Side-chain changes in a minibinder against the bacillibactin transport regulator

Target, the bacillibactin transport regulator from Eubacteriales (possibly a single domain of it): MGVSNNIHVSPNYLSALIKKETGASFVDLLTKKRIETARELVLGSAMKMREIAERCGYSDQHYFSYCFKKYCGMSPNAMRQEKESL

Starting minibinder, 93 residues: SEEEELKLLAAVEKLAANTVRQLRNLAKYVNLDMARELYNFAENLVRKYFGIAISIVKSPKIKRKIEEGRKSALKKLREILEEKEREHERRRQ

Predicted structure:
């Protein structure tokens, strides 16, 4: 982008930047950070999934598992089971 | 050009609508601490892009519409957070 090399912003440039932000879910950005913490707890502790979900800001365990699978590629239970099956 | 500025108005309006929708949908699944963090992010996003748009738009009519959209979006975001706060208070009592 030319913003760093330009001291002003055109309406067309700003419109394109906004369209990119509109297409990106702000939920995804914040959720990714929290799921990274959840992954550490899944792999590094014996905490129950309900406890991990609540600690990471989720009041719904099913939704937590959905977000976890979306960002990590598998459910929290599957990830813990896979680690234990080395 | 006015055509470019109208496209910018449409862009910030769509950003606001998507941002409000995302917060409203997520508030159902998260606790109050996460809801506040999502609200802060959403508020900053709206203020950032509407602020830049207001600063570069020359048409007074389009500028007023952008300011009206910002006010409306911020109000909706705050209402979603306030409802979550009331739910939290009910459960404590």
């Amino acid at each position: 982008m030319g913003v760093s090399n330009n001291i002003h912003v055109s309406p067309n440039y700003l419109s394109a930047l906004i369209k990119k932000e509109t297409g990106a879910s702000f939920v995804d950005l914040l959720t990714k950070k929290r799921i990274e913490t959840a992954r550490e707890l899944v792999l590094g502790s014996a905490m129950k999934m309900r406890e991990i979900a609540e600690r990471c800001g989720y009041s719904d365990q099913h939704y937590f598992s959905y977000c976890f699978k979306k960002y990590c590629g598998m459910s929290p239970n599957a990830m813990r089971q896979e680690k234990e099956s080395l | 050009s006015e055509e470019e500025e109208l496209k910018l108005l449409a862009a910030v309006e769509k950003l606001a609508a998507n941002t409000v929708r995302q917060l409203r949908n997520l508030a159902k699944y998260v606790n109050l601490d996460m809801a506040r963090e999502l609200y802060n992010f959403a508020e900053n996003l709206v203020r950032k892009y509407f602020g830049i748009a207001i600063s570069i738009v020359k048409s007074p009519k389009i500028k007023r519409k952008i300011e009206e959209g910002r006010k409306s979006a911020l109000k909706k975001l705050r209402e979603i957070l306030e409802e979550k706060e009331r739910e939290h208070e009910r459960r404590r009592q």

The site is largely helical and runs from a hydrophobic patch around target Leu14 and Ile18, across Phe26 and Leu30, to a loop spanning Gly57 to Asp60. The binder covers it with two helices and the loop that joins them. All structures and binding effects described here are computed, and none is measured. Each candidate is made from the best design so far and compared with it.

With binder leucine 15 changed to tyrosine, the modeled complex appears about as stable as the starting one. From the first helix, either side chain lies against target Ile18, Glu21 and Thr22. The ring seems to fit without finding a new partner, and leucine stays.

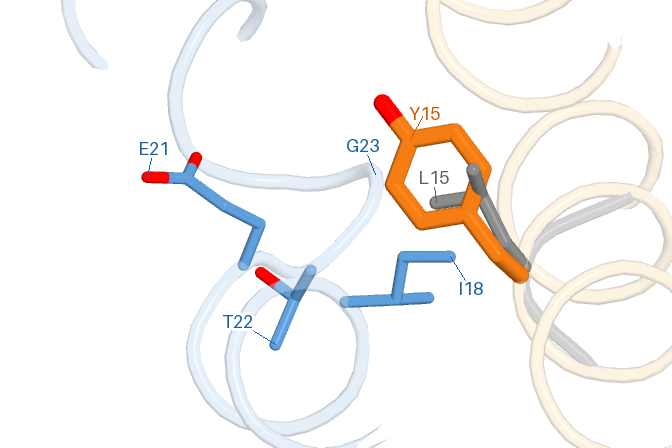
Leucine 15 to tyrosine, with the old side chain in gray, the new one in orange, and target Ile18, Glu21, Thr22 and Gly23 in blue. These views use one predicted model apiece and draw its polar contacts as dashes; a bond that most other predictions lack is treated as absent in the text.

Changing binder tyrosine 49 to aspartate, in the second helix, reduces predicted binding. Tyrosine touches target Leu14, Leu17 and Ile18 and hydrogen-bonds to Glu21, whereas aspartate reaches only Ile18. A short acidic group probably leaves the hydrophobic patch uncovered and may repel the glutamate. The change is dropped.

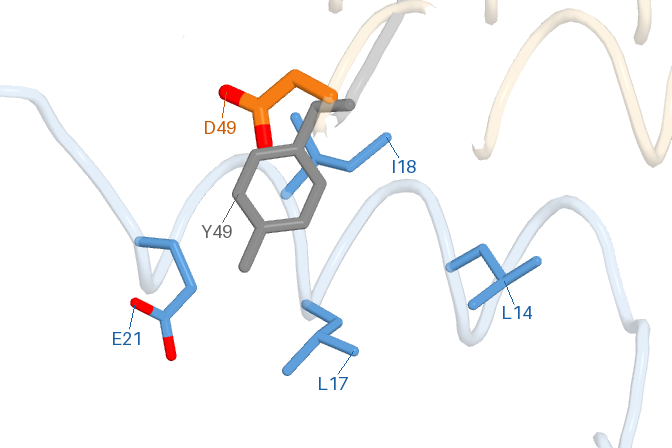
Tyrosine 49 to aspartate, beside target Leu14, Leu17, Ile18 and Glu21.

The candidate changing tyrosine 29 to alanine is predicted to be a worse binder than the best design so far. At the end of the binder's first helix, Tyr29 rests against target Asp60 and Tyr63 while its backbone hydrogen-bonds to Ser59 and Asp60. Alanine loses these contacts and only grazes target Arg34 and Gly57, which suggests that a larger side chain helps hold the backbone in place. Tyrosine is retained.

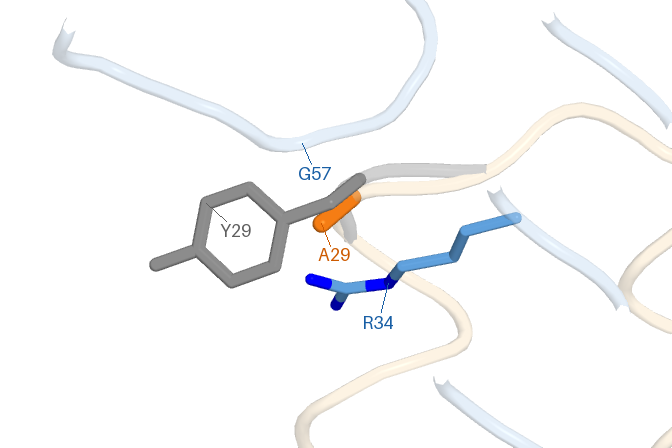
Tyrosine 29 to alanine, with the old binder laid onto the new pose near target Arg34 and Gly57.

The modeled complex suggests that valine 30 to leucine, in the binder's loop, leaves binding essentially unchanged. The backbone hydrogen bond to target Ser59 persists, and leucine adds a contact with target Tyr58 that brings no evident benefit. Valine stays.

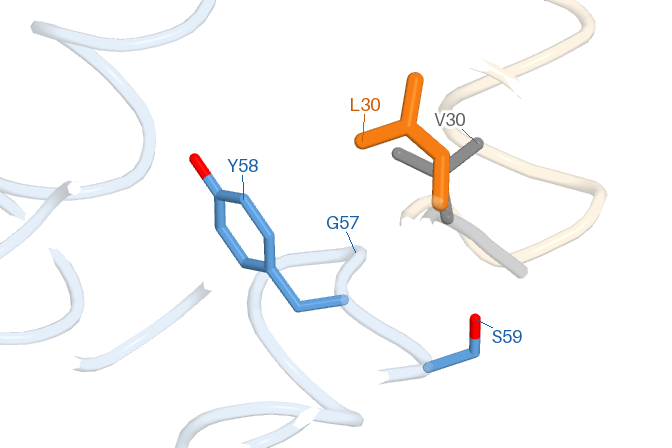
Valine 30 to leucine, next to target Gly57, Tyr58 and Ser59.

Predicted affinity stays about the same on changing binder tyrosine 29 to leucine. Leucine still meets target Asp60 and Tyr63 and keeps the backbone bonds to Ser59, though the one to Asp60 is lost. An aliphatic side chain can apparently stand in for the ring, but the change is not adopted.

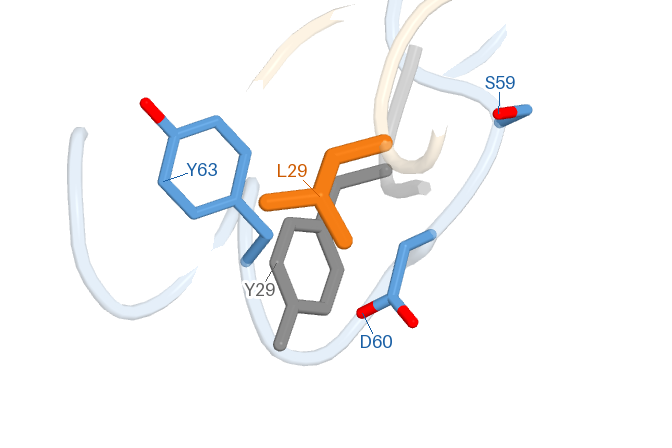
Tyrosine 29 to leucine, with target Ser59, Asp60 and Tyr63.

With binder leucine 38 changed to phenylalanine, computed binding comes out much stronger. From the second helix, leucine touches target Phe26 and Leu30, and phenylalanine extends this to Val27. Elsewhere, binder Gln22 gains a hydrogen bond to the backbone of target Phe26, and binder Val30 meets target Tyr58. The gain may reflect both the ring's fit to this hydrophobic surface and a resettling of nearby residues. This candidate becomes the best design so far.

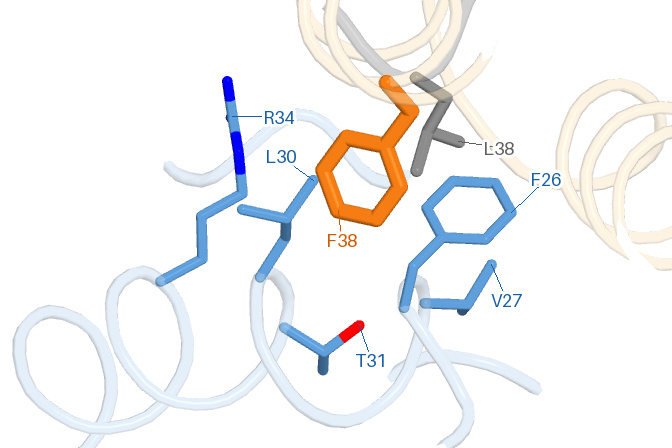
Leucine 38 to phenylalanine, among target Phe26, Val27, Leu30, Thr31 and Arg34.

When the binder carries both glutamate 37 to tryptophan and phenylalanine 41 to tryptophan, the modeled complex appears far less stable. Position 37 trades a salt bridge with target Arg34 for contact with Lys33, while position 41 keeps target Phe26 but shifts from Leu30 to Leu29. In the first helix, binder Thr19 loses target Phe26 and binder Gln22 loses target Ser25. Lost charge pairing and crowding are both plausible causes, and the two changes cannot be separated. Neither is kept.

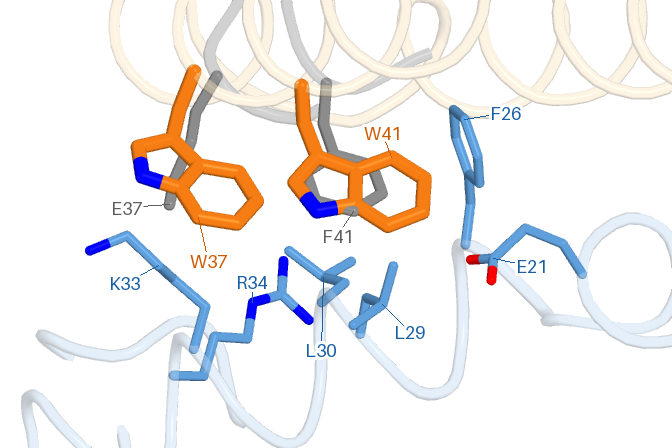
Glutamate 37 and phenylalanine 41 each changed to tryptophan, near target Phe26, Leu29, Leu30, Lys33 and Arg34.

In the binder's second helix, phenylalanine 38 to alanine together with leucine 45 to isoleucine boosts predicted binding. Alanine only brushes target Phe26 and Leu30, but position 45 moves from target Glu21 to Phe26, a more natural partner for a hydrophobic side chain. Binder Met34 now reaches target Leu30 as binder Phe41 loses it. Binder Asn31 also gains a hydrogen bond to the backbone of target Glu54, and binder Asp33 a salt bridge with target Arg34. These gains may outweigh the missing ring, although neither change can be credited alone. Both are carried forward.

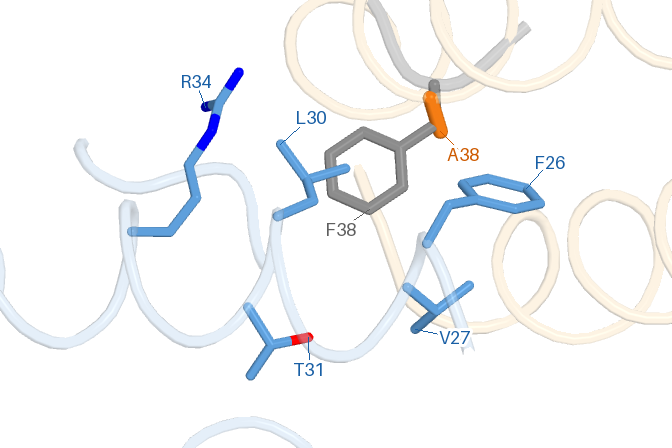
Phenylalanine 38 to alanine, among target Phe26, Val27, Leu30, Thr31 and Arg34.

The candidate combining glutamate 5 to lysine with isoleucine 56 to valine is predicted to bind about as well as the best design so far. Binder position 5 hardly reaches target Pro11 with either charge. Binder Val56 keeps target Pro11 but gives up Val9 and Leu14, which suggests that these edge contacts matter little. Both changes are set aside.

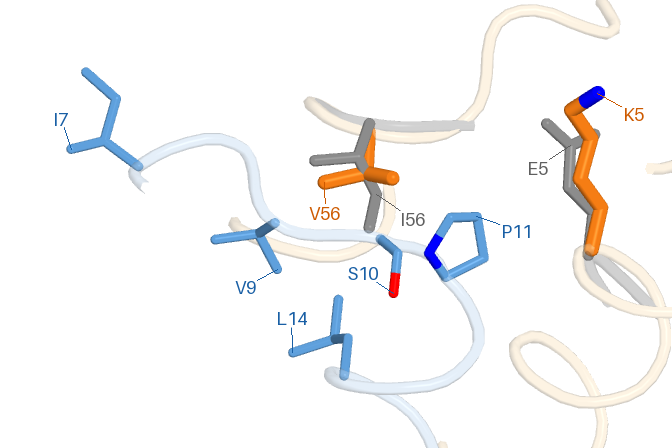
Glutamate 5 to lysine and isoleucine 56 to valine, near target Val9, Pro11 and Leu14.

The modeled complex suggests that valine 30 to tyrosine with tyrosine 49 to valine greatly loosens binding. Binder Tyr30 hydrogen-bonds to target Thr31 and touches Gly57, Tyr58 and Tyr63, but its backbone bond to Ser59 is gone, and neighboring binder Tyr29 loses target Asp60. Binder Val49 keeps target Ile18 while losing Leu17 and Glu21. A displaced loop, a poorly covered patch or both could be responsible, and the pair is dropped.

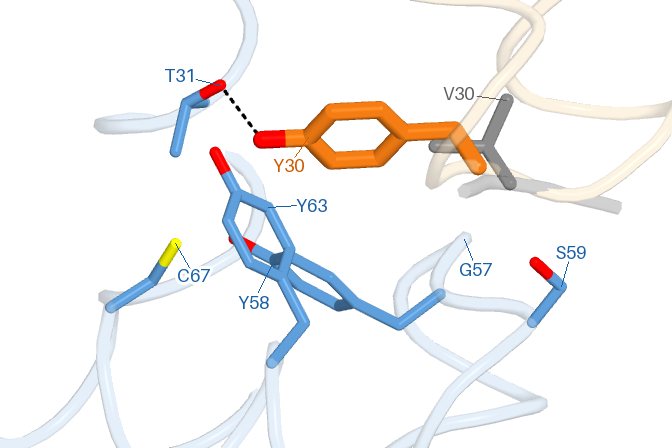
Valine 30 to tyrosine, with target Thr31, Gly57, Tyr58, Ser59 and Tyr63.

Predicted affinity holds roughly level when binder isoleucine 56 is changed to histidine. Histidine retains target Leu14 and loses Val9 and Pro11, again pointing to a tolerant position. Isoleucine stays.

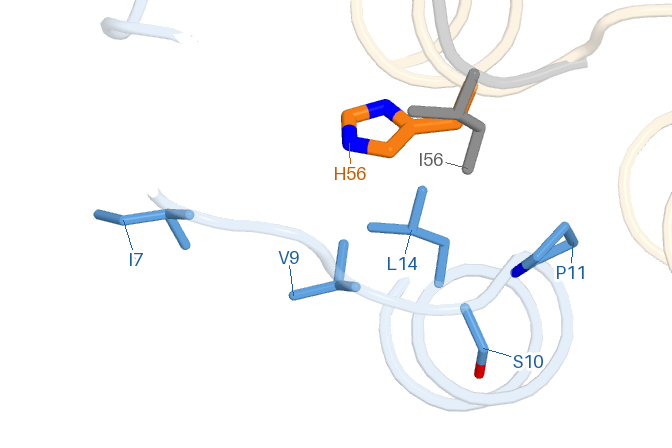
Isoleucine 56 to histidine, near target Val9, Pro11 and Leu14.

With binder isoleucine 52 changed to leucine, computed binding comes out about equal. Both isomers touch target Leu14 from the second helix, so the branching pattern seems unimportant here. The change is not kept.

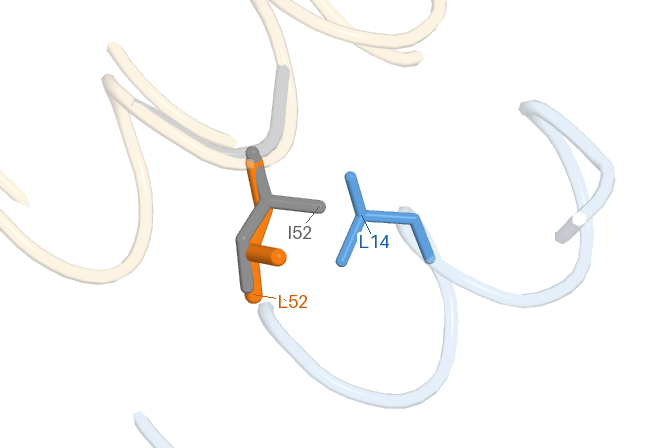
Isoleucine 52 to leucine, beside target Leu14.

With binder tyrosine 29 changed to phenylalanine, the modeled complex appears about as stable as before. The backbone bonds to target Ser59 and Asp60 remain, as does the packing against Asp60 and Tyr63. The hydroxyl group therefore looks dispensable, though tyrosine stays.

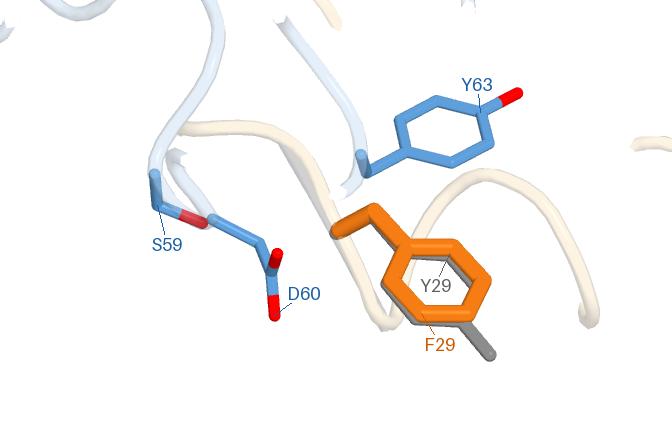
Tyrosine 29 to phenylalanine, with target Ser59, Asp60 and Tyr63.

Changing binder phenylalanine 41 to methionine increases predicted binding. In this background phenylalanine contacts only target Phe26, whereas methionine also reaches Leu30. Its flexible, nonpolar chain may follow this surface better than a rigid ring. The gain comes even though binder Asn18 loses a hydrogen bond to the backbone of target Thr22 and binder Gln22 loses touch with target Ser25. Methionine is carried forward.

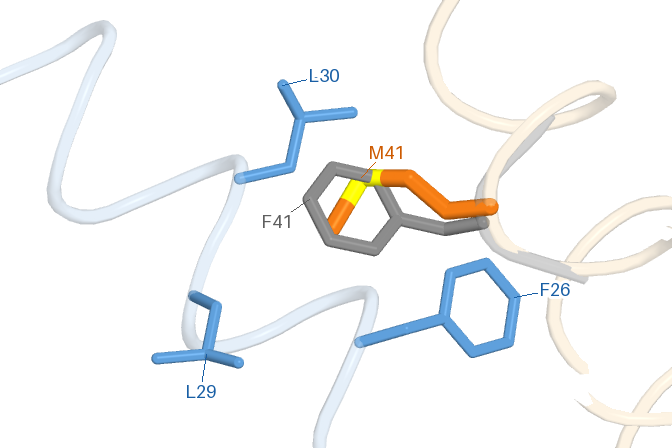
Phenylalanine 41 to methionine, beside target Phe26, Leu29 and Leu30.

The candidate changing alanine 11 to aspartate, in the binder's first helix, is predicted to bind about as well as the best design so far. Packing against target Ser15 and Ile18 gives way to a hydrogen bond with Ser15, apparently an even exchange. Alanine is retained.

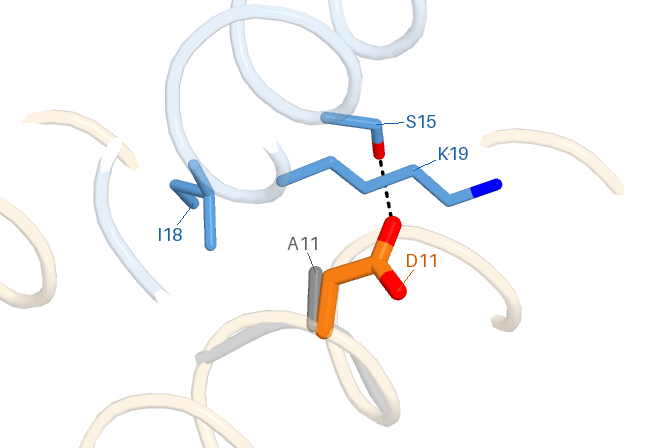
Alanine 11 to aspartate, near target Ser15, Ile18 and Lys19.

The modeled complex suggests that valine 30 to alanine with alanine 53 to threonine sharply loosens binding. Binder Ala30 loses the contact with target Tyr58 and the backbone bond to Ser59, while position 53 only skims target Leu14 before and after. Farther off, binder Glu4 loses target Asn12 and binder Ala11 loses target Ser15. A weakened loop anchor is a plausible cause, but an effect of the threonine cannot be excluded. Both changes are dropped.

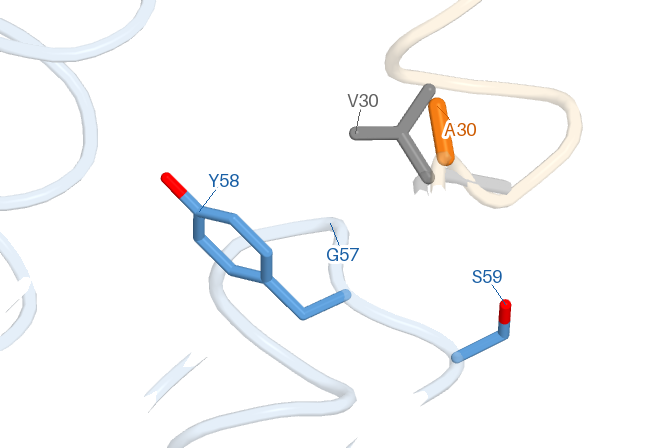
Valine 30 to alanine, next to target Gly57, Tyr58 and Ser59.

Predicted affinity stays about the same on changing binder asparagine 18 to aspartate. By this stage asparagine scarcely meets target Thr22, and aspartate makes no lasting contact, so there is probably little to lose. Asparagine stays.

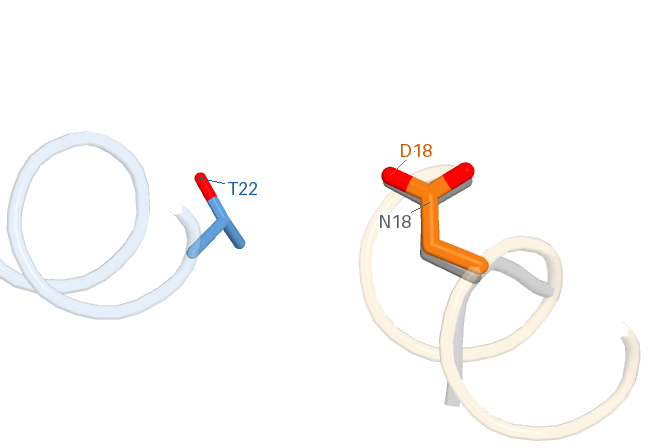
Asparagine 18 to aspartate, near target Thr22.

With binder glutamine 22 changed to tyrosine, computed binding comes out about equal to that of the best design so far. Both residues lie against target Ala24 and Phe26, and tyrosine adds Gly23 to no evident advantage. Glutamine is retained.

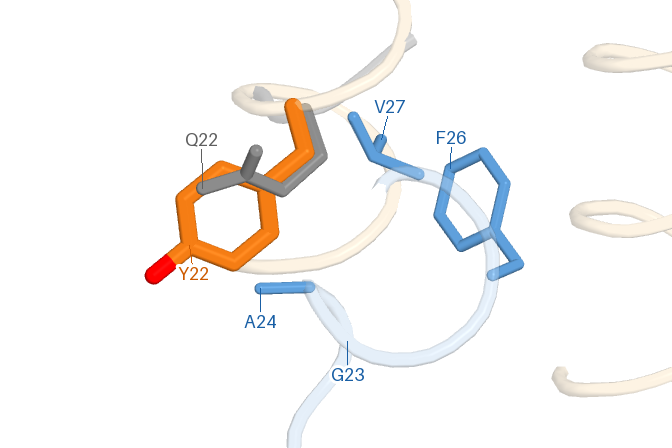
Glutamine 22 to tyrosine, with target Gly23, Ala24, Phe26 and Val27.

The best design overall differs from the start by leucine 38 to alanine, phenylalanine 41 to methionine and leucine 45 to isoleucine. It is predicted to bind far better than the starting design, and its interface is modeled with confidence.

Final sequence: SEEEELKLLAAVEKLAANTVRQLRNLAKYVNLDMAREAYNMAENIVRKYFGIAISIVKSPKIKRKIEEGRKSALKKLREILEEKEREHERRRQ

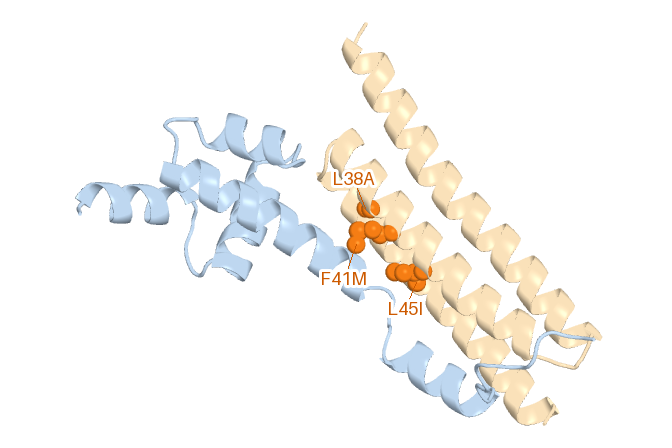
The whole final complex, with the target in pale blue, the binder in pale orange, and the side chains that differ from the start as orange spheres.

At the center of the site, the predictions favor well-fitted hydrophobic cover of target Phe26 and Leu30, supplied by binder Met34, Met41, Ala42 and Ile45. Methionine does better than phenylalanine at position 41. Phenylalanine does much better than leucine at 38, yet alanine there paired with isoleucine at 45 does better still, so these positions are best chosen together. Alongside, acidic binder residues 33 and 37 pair with target Arg34, and placing tryptophans at both 37 and 41 is strongly disfavored.

At the target's loop, the predictions favor preserving the backbone hydrogen bonds of binder residues 29 to 31. Position 29 accepts tyrosine, phenylalanine or leucine but suffers with alanine. Position 30 accepts valine or leucine, while alanine and tyrosine, each tested only with a second change, are best avoided. Over target Leu17, Ile18 and Glu21, the predictions favor the reach of tyrosine at binder position 49 over aspartate, and possibly over valine. Binder positions 5, 11, 15, 18, 22, 52 and 56 tolerate the changes tried, with no predicted gain.